# Side-chain recognition between a minibinder and a DUF3558 protein

Target, a DUF3558 domain-containing protein from Alphaproteobacteria: MKYTLATSMLLILTACGGNVPKDAQKTADILTGDAKGAAADNPVCKLFAPADLQTYAGEPLNTGENAGGGTGCQWPAKDGEGFVMVVAVPADYAEVPSLAEGFREVPELGGKGFAAADMGGWVAGAVRGKEFVKVSISGGKATADNAIALFKETVKRRPAG

Starting minibinder, 79 residues: MTAKEIERELEKLIEQMEELRDDPSIDDDSRIASYEKLSSKLEPVERNKNFSRKGLRLLARAKADLLYLKMQADERARR

Structure prediction before any mutation:
Amino acid sequence: MKYTLATSMLLILTACGGNVPKDAQKTADILTGDAKGAAADNPVCKLFAPADLQTYAGEPLNTGENAGGGTGCQWPAKDGEGFVMVVAVPADYAEVPSLAEGFREVPELGGKGFAAADMGGWVAGAVRGKEFVKVSISGGKATADNAIALFKETVKRRPAG
Amino acid sequence: MTAKEIERELEKLIEQMEELRDDPSIDDDSRIASYEKLSSKLEPVERNKNFSRKGLRLLARAKADLLYLKMQADERARR
Repeated sequence: MKYTLATSMLLILTACGGNVPKDAQKTADILTGDAKGAAADNPVCKLFAPADLQTYAGEPLNTGENAGGGTGCQWPAKDGEGFVMVVAVPADYAEVPSLAEGFREVPELGGKGFAAADMGGWVAGAVRGKEFVKVSISGGKATADNAIALFKETVKRRPAG
Repeated sequence: MTAKEIERELEKLIEQMEELRDDPSIDDDSRIASYEKLSSKLEPVERNKNFSRKGLRLLARAKADLLYLKMQADERARR
């Protein structure tokens, strides 16, 4: 079996189940190459068109941009200042902002589920299977409820593996 | 820091992350150490209260990029 850059998305999924005791060169090639690809090929950016997010953000958004390579996507507001952001990383990298303003547990979202104020807006996140998913809405129309609603739509569109 | 200084510092940090990612001359342990230094530079910036909305967007991007780069380097460095 050959390991190639063409299989980087598969290897991310397969490397979690794969046995390779740190085949660092192949893992690095896959993560670097595919994760740097155009935003149109970013699986997180593909979850939403900007128009889909307007309801949650309360304002129009531009085309999504890579954030954290292909593990996340950021949609800037059309005024160029606020944003919506979605990230999905391996669960081992979950960060729960338990000291943040407005922090509360939201167990309905999944393991370690939470909402909190952050960066002039609201975030919601949880562990779902082997992934930690977090959504952020920054701007004057951001609310905890909107962040929680966006999280729920995100995981509906991105099923746990 | 002023709002503009925060924006410029975040843009600089993002560029430094990309340069380290693309540098073939350093090993993964050195790369991880450099990402930790960037984390340390990001912490005081994050504590500022004078963010523009663009600055907040750049901060969110920088944090996501740095986490991703640490994950990549950790995966490669595991032996």

The site consists largely of loops and strands. Binder helix 3 runs from the target's F83 and M119, across a glycine-rich loop at A67–G69, to the target's V89, P90 and Y93. Binder helix 1 lies beside target K36.

All structures here are computed, and every statement about binding is a prediction drawn from the modeled interface rather than a measurement. Each mutant is made from and compared with the parent, the best design so far, and its replacements carry forward only if predicted affinity increases.

## Helix 3, the glycine-rich loop and target M119

The replacement R61S, midway along helix 3, sharply decreases predicted affinity. Arginine rests against target A67, whereas serine forms a hydrogen bond to target Q74. The new bond apparently cannot make up for the packing a larger side chain supplies.

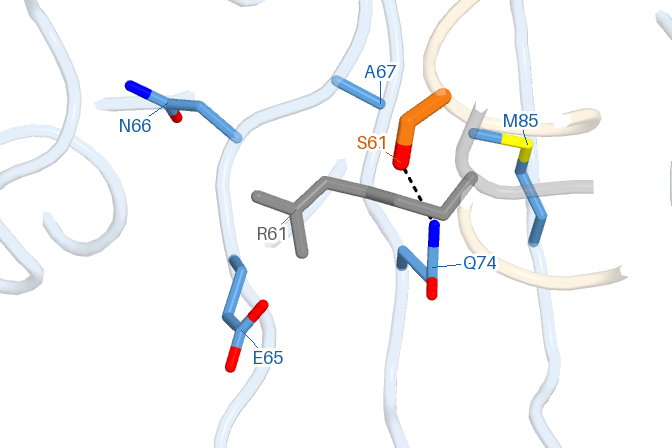
R61S near target A67 and Q74, with the old side chain gray, the new one orange and target residues blue. Dashes in these pictures mark polar contacts in a single prediction; the discussion ignores those that don't recur across predictions.

With L56E and D65Q, both in helix 3, predicted affinity decreases steeply. Position 56 still touches target M119, and glutamine keeps the hydrogen bond to the target's G68 backbone, but binder A60 and R61 lose their packing against target M119 and A67, respectively. A carboxylate may suit the nonpolar methionine poorly, although either replacement could be responsible.

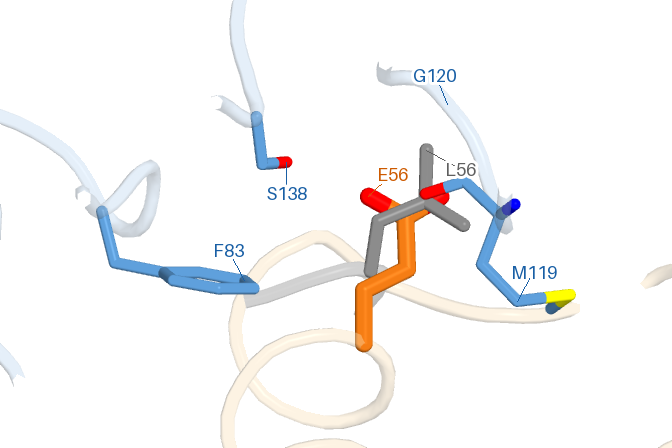
L56E beside target F83, M119 and G120.

Pairing L56A with Y68V in helix 3 decreases predicted affinity. Alanine gives up target M119 and only grazes F83, while valine keeps target G68 and T71 but misses G69. The binder shifts, and its A60 and A64 lose contacts too, suggesting that the smaller side chains underfill the interface.

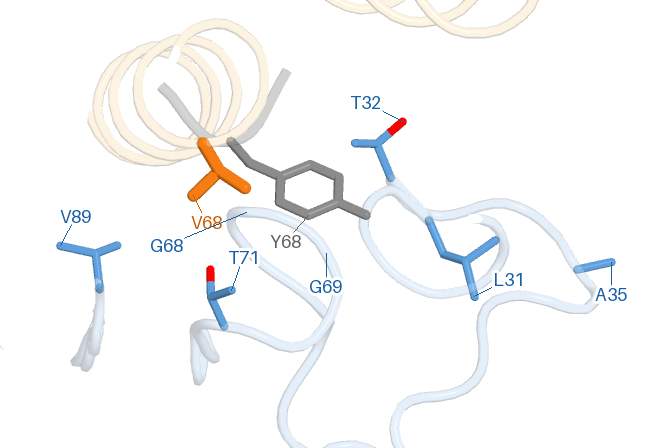
Y68V near target G68, G69 and T71.

L67V, in helix 3, leaves predicted affinity essentially unchanged. Leucine only brushes target V89 and Y93, and valine settles against Y93, a modest nonpolar rearrangement that seems to add little.

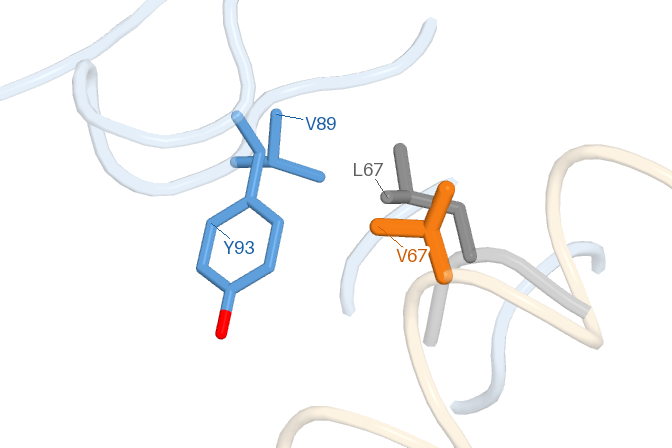
L67V with target V89 and Y93.

A large decrease in predicted affinity follows when L56A is combined with Y68I. Isoleucine trades target G69 for V89, alanine scarcely reaches target F83 and M119, and binder A60 again loses M119. Because both mutants at position 68 also carry L56A, the cost of removing the tyrosine cannot be separated out.

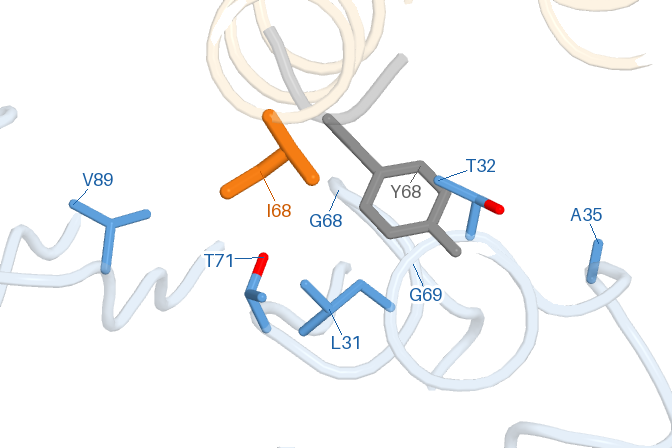
Y68I among target G68, G69, T71 and V89.

The helix 3 replacements L56Y and L66N increase predicted affinity, and this mutant becomes the parent. In a shifted pose, tyrosine retains leucine's contact with target M119 and extends to G120. Position 66 has no lasting target contact before or after. A flat ring lying over methionine and glycine is a plausible source of the gain, though L66N may contribute indirectly.

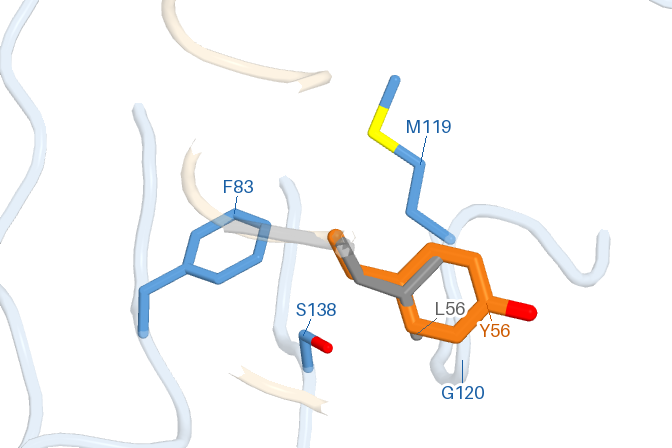
L56Y beside target M119 and G120, with the old binder laid onto the new pose.

## The patch around target Y93 and the middle of the site

Predicted affinity increases with R31L in helix 2 and K70T in helix 3, and both are kept. Binder position 31 stays clear of the target. Lysine 70 lies against the target's N-terminal M1 and Y3, whereas threonine merely skims Y93. As the binder resettles, its L67 meets target V89 and its D74 forms a hydrogen bond to target Y93, so the benefit may come through these neighbors.

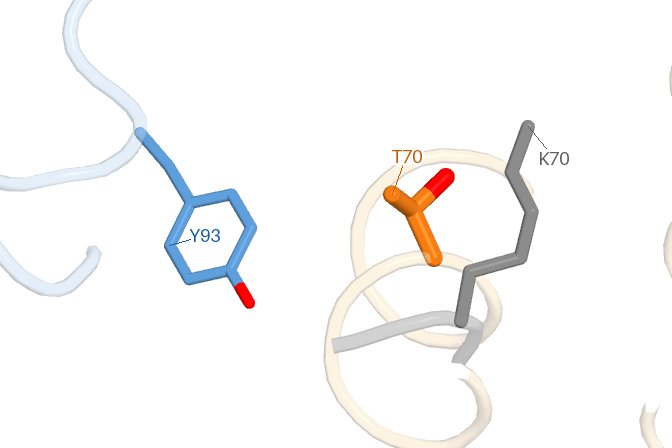
K70T near target Y93, with the old binder superimposed on the new pose.

E18V in helix 1, together with R61L, makes little difference to predicted affinity. Neither residue at 18 holds a target contact. In this parent, R61 forms a salt bridge with target E65, bonds to the N66 backbone and touches A67. Leucine instead leans on target Q74, and the shifted binder brings its R21 against target G69. Set beside R61S, this suggests that bulk at 61 can stand in for the polar contacts.

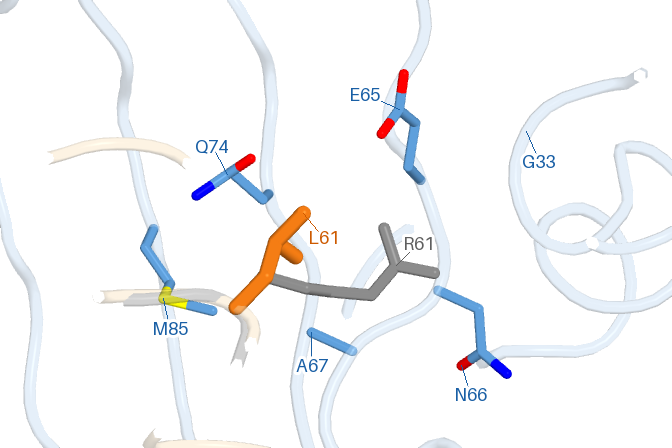
R61L with target E65, N66, A67 and Q74.

The mutant carrying D22Y in helix 1 and M71Y in helix 3 shows decreased predicted affinity. Tyrosine 22 reaches target Q25, K26 and D29, where aspartate has no steady partner. Tyrosine 71 meets target V89, P90 and Y93, as methionine does, but the pose moves and binder L67 loses V89. The rigid ring may fit this patch less well than a flexible chain.

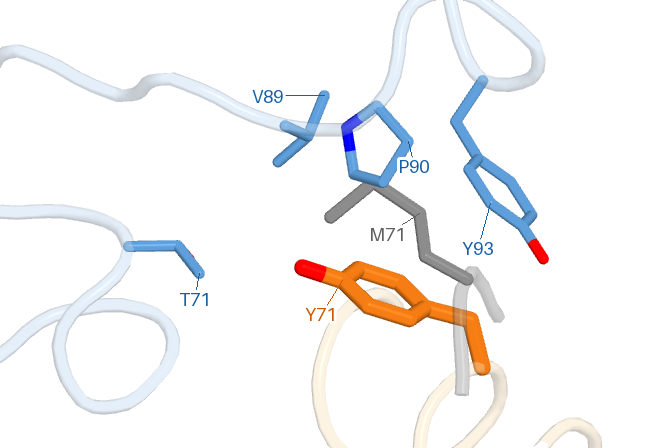
M71Y against target V89, P90 and Y93.

Combining D22E with M71A greatly decreases predicted affinity. Position 22 remains unengaged, while alanine keeps only target Y93, and the binder shifts. Uncovering the target's nonpolar V89 and P90 is the likeliest cause.

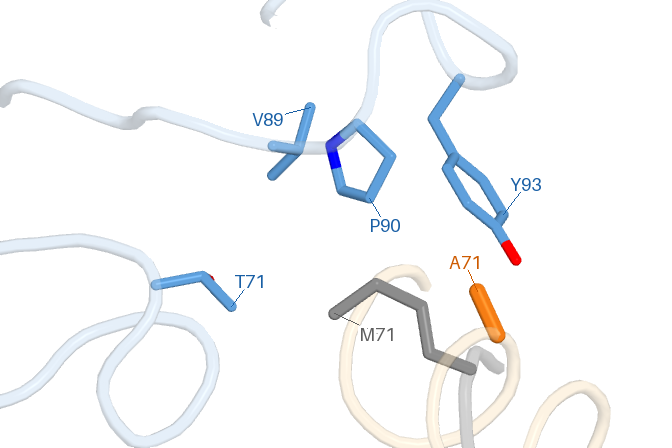
M71A facing target V89, P90 and Y93.

For Y68H with M71W, predicted affinity decreases sharply. Histidine preserves the contacts with target G68 and T71, while tryptophan exchanges target V89 for T71 in an altered pose. The indole may be too bulky for the patch, or the smaller, more polar histidine may be a poor substitute for tyrosine.

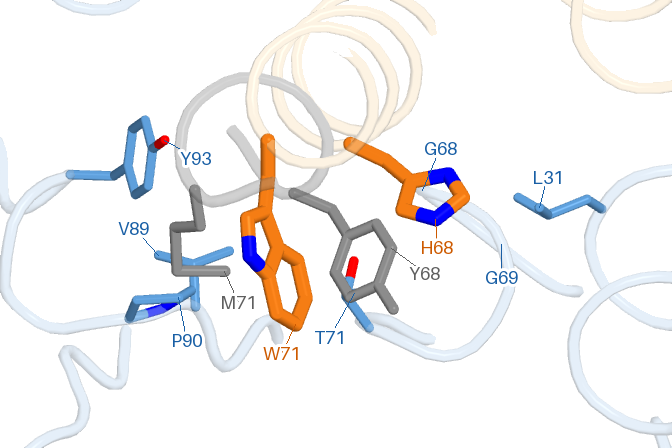
M71W and Y68H near target G68, T71, V89, P90 and Y93.

## Helix 1 and the loop at target A35

R21M, in helix 1, increases predicted affinity and joins the parent. Arginine hardly reaches target G69, but methionine nestles against target A35 and G68. Binder E18 now lies against target A35 and K36, and binder D22 bonds to the A35 backbone, although R61 loses its contact with target A67. An uncharged, pliable side chain probably helps the helix settle against a loop that carries its own positive charge.

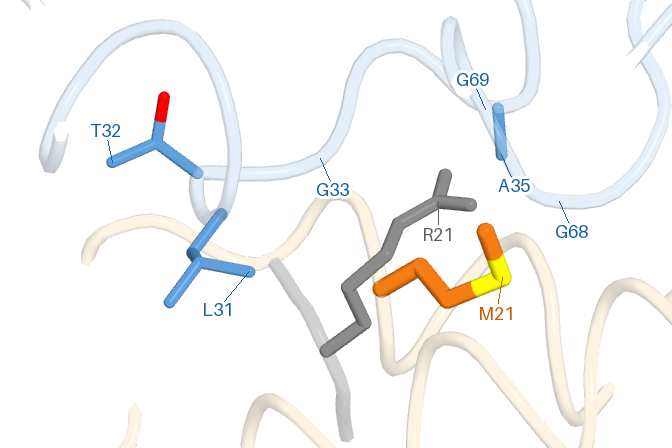
R21M beside target A35, G68 and G69.

Predicted affinity holds steady with E19R in helix 1 and R79M at the binder's C-terminus. Position 19 loses a glancing contact with target K36, and position 79 has no persistent partner in either form. The pose shifts and binder R53 leaves target G139, at no evident cost.

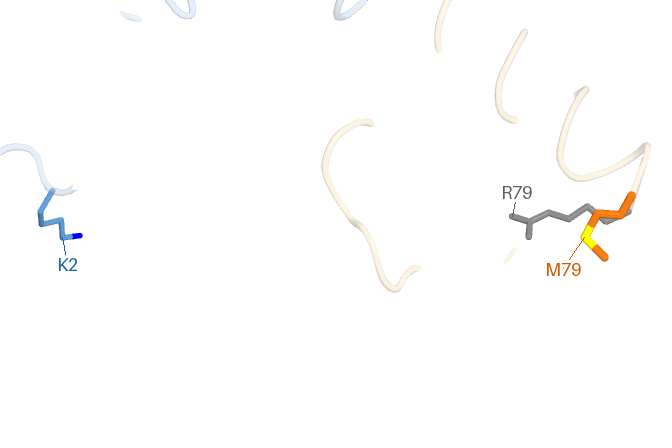
R79M with target K2.

## Along helix 3 and at the rim

Together, D65L and M71Y decrease predicted affinity. Leucine touches target A67, but its side chain cannot reproduce aspartate's hydrogen bond to the G68 backbone, and tyrosine loses target V89. Binder R57 gains a salt bridge with target E81 while giving up its packing against Q74 and P76. Either replacement could account for the decrease, and M71Y has now appeared in two unfavorable pairs.

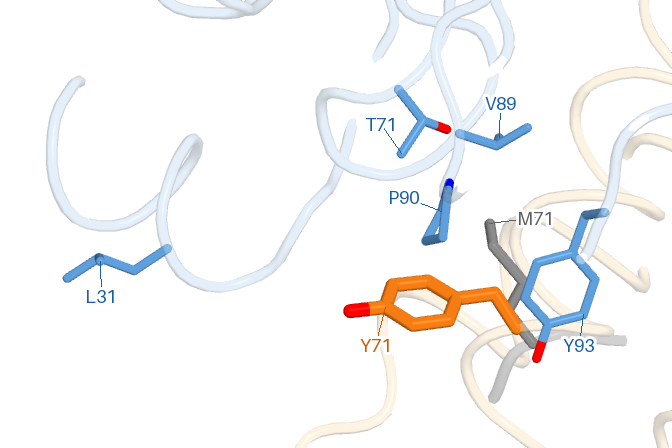
M71Y near target L31, V89, P90 and Y93.

K63I with L67M, both in helix 3, brings no appreciable change in predicted affinity. Isoleucine largely gives up lysine's contact with target M119, while methionine keeps target Y93 and swaps V89 for E95 as the pose adjusts. These flanking positions appear tolerant, unless the two effects cancel.

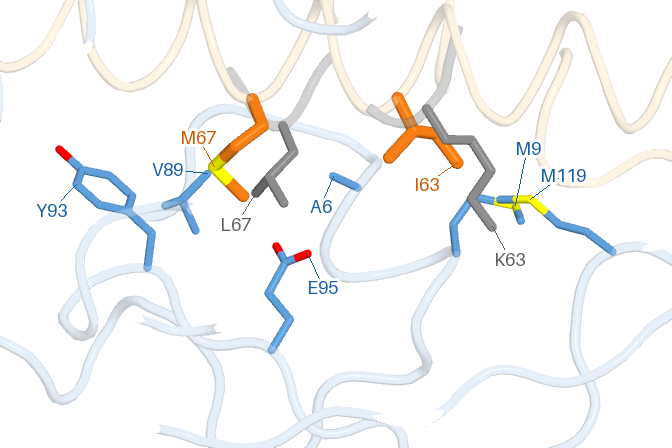
L67M and K63I with target V89, Y93, E95 and M119.

After A73V, late in helix 3, predicted affinity stays about the same. Neither side chain engages the target, so the added nonpolar surface presumably has nothing there to cover.

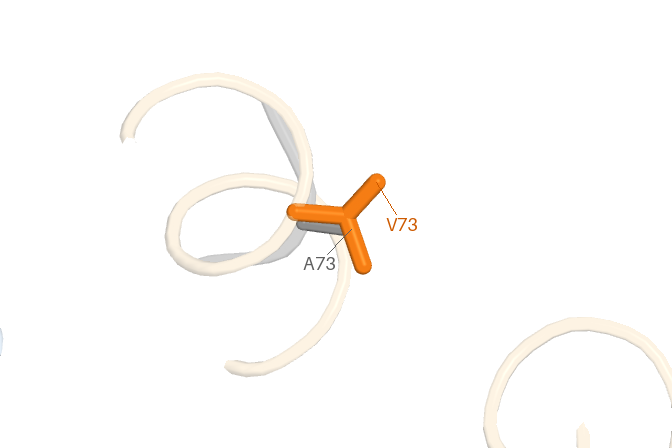
A73V, with no target residue close enough to be drawn.

The neighboring replacement D74E is neutral for predicted affinity. Both carboxylate side chains touch target Y93 and form a hydrogen bond to it, so the contact seems to accommodate an extra methylene.

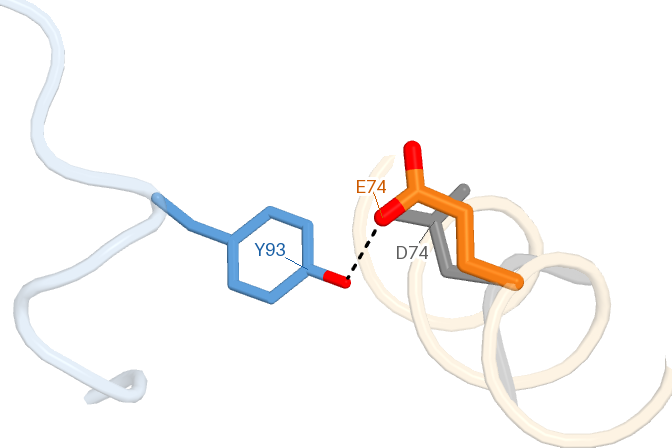
D74E beside target Y93.

E18D in helix 1 and R53Y at the start of helix 3 leave predicted affinity near the parent's. Aspartate keeps target A35 but loses K36, and tyrosine adds target G120 to arginine's contacts with E81 and G139. Binder R61 regains target A67 but loses its salt bridge with E65. The gains and losses plausibly balance.

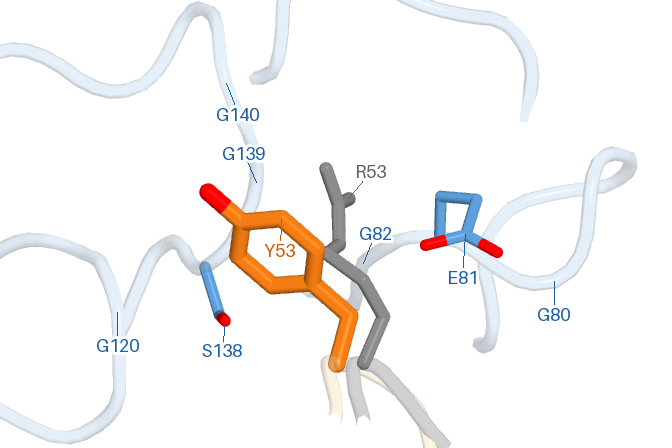
R53Y among target E81, G120 and G139.

## The interface as a whole

The best design carries R21M, R31L, L56Y, L66N and K70T. Its predicted affinity is far higher than that of the starting binder, and its interface is modeled with confidence.

Final sequence: MTAKEIERELEKLIEQMEELMDDPSIDDDSLIASYEKLSSKLEPVERNKNFSRKGYRLLARAKADNLYLTMQADERARR

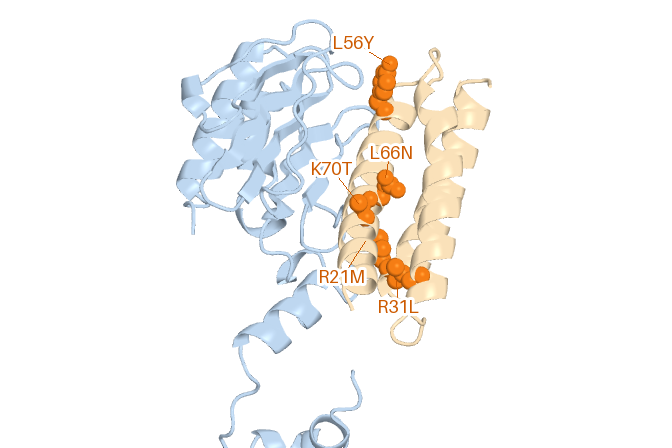
The final complex, with the target pale blue, the binder pale orange and side chains that differ from the start as orange spheres.

The predictions favor a helix that covers both nonpolar patches of this target. At one end, they favor tyrosine at binder position 56, introduced alongside L66N, over target M119 and G120, with binder R57 and A60 against target F83. At the other, they favor a flexible methionine at 71 against target V89, P90 and Y93, accompanied by either acidic residue at 74.

Between the patches, binder position 61 appears to need a sizable side chain, such as arginine or leucine. Exposed target backbone finds polar partners in the final model: binder D65 bonds to target G68, and binder Y68 to target I30–G33. On helix 1, methionine is favored over arginine at 21, the only gain traced to a single replacement.

The predictions argue against serine at 61. On the less direct evidence of paired replacements, they also disfavor alanine or glutamate at 56, giving up D65 or Y68, and either shrinking M71 or exchanging it for an aromatic ring.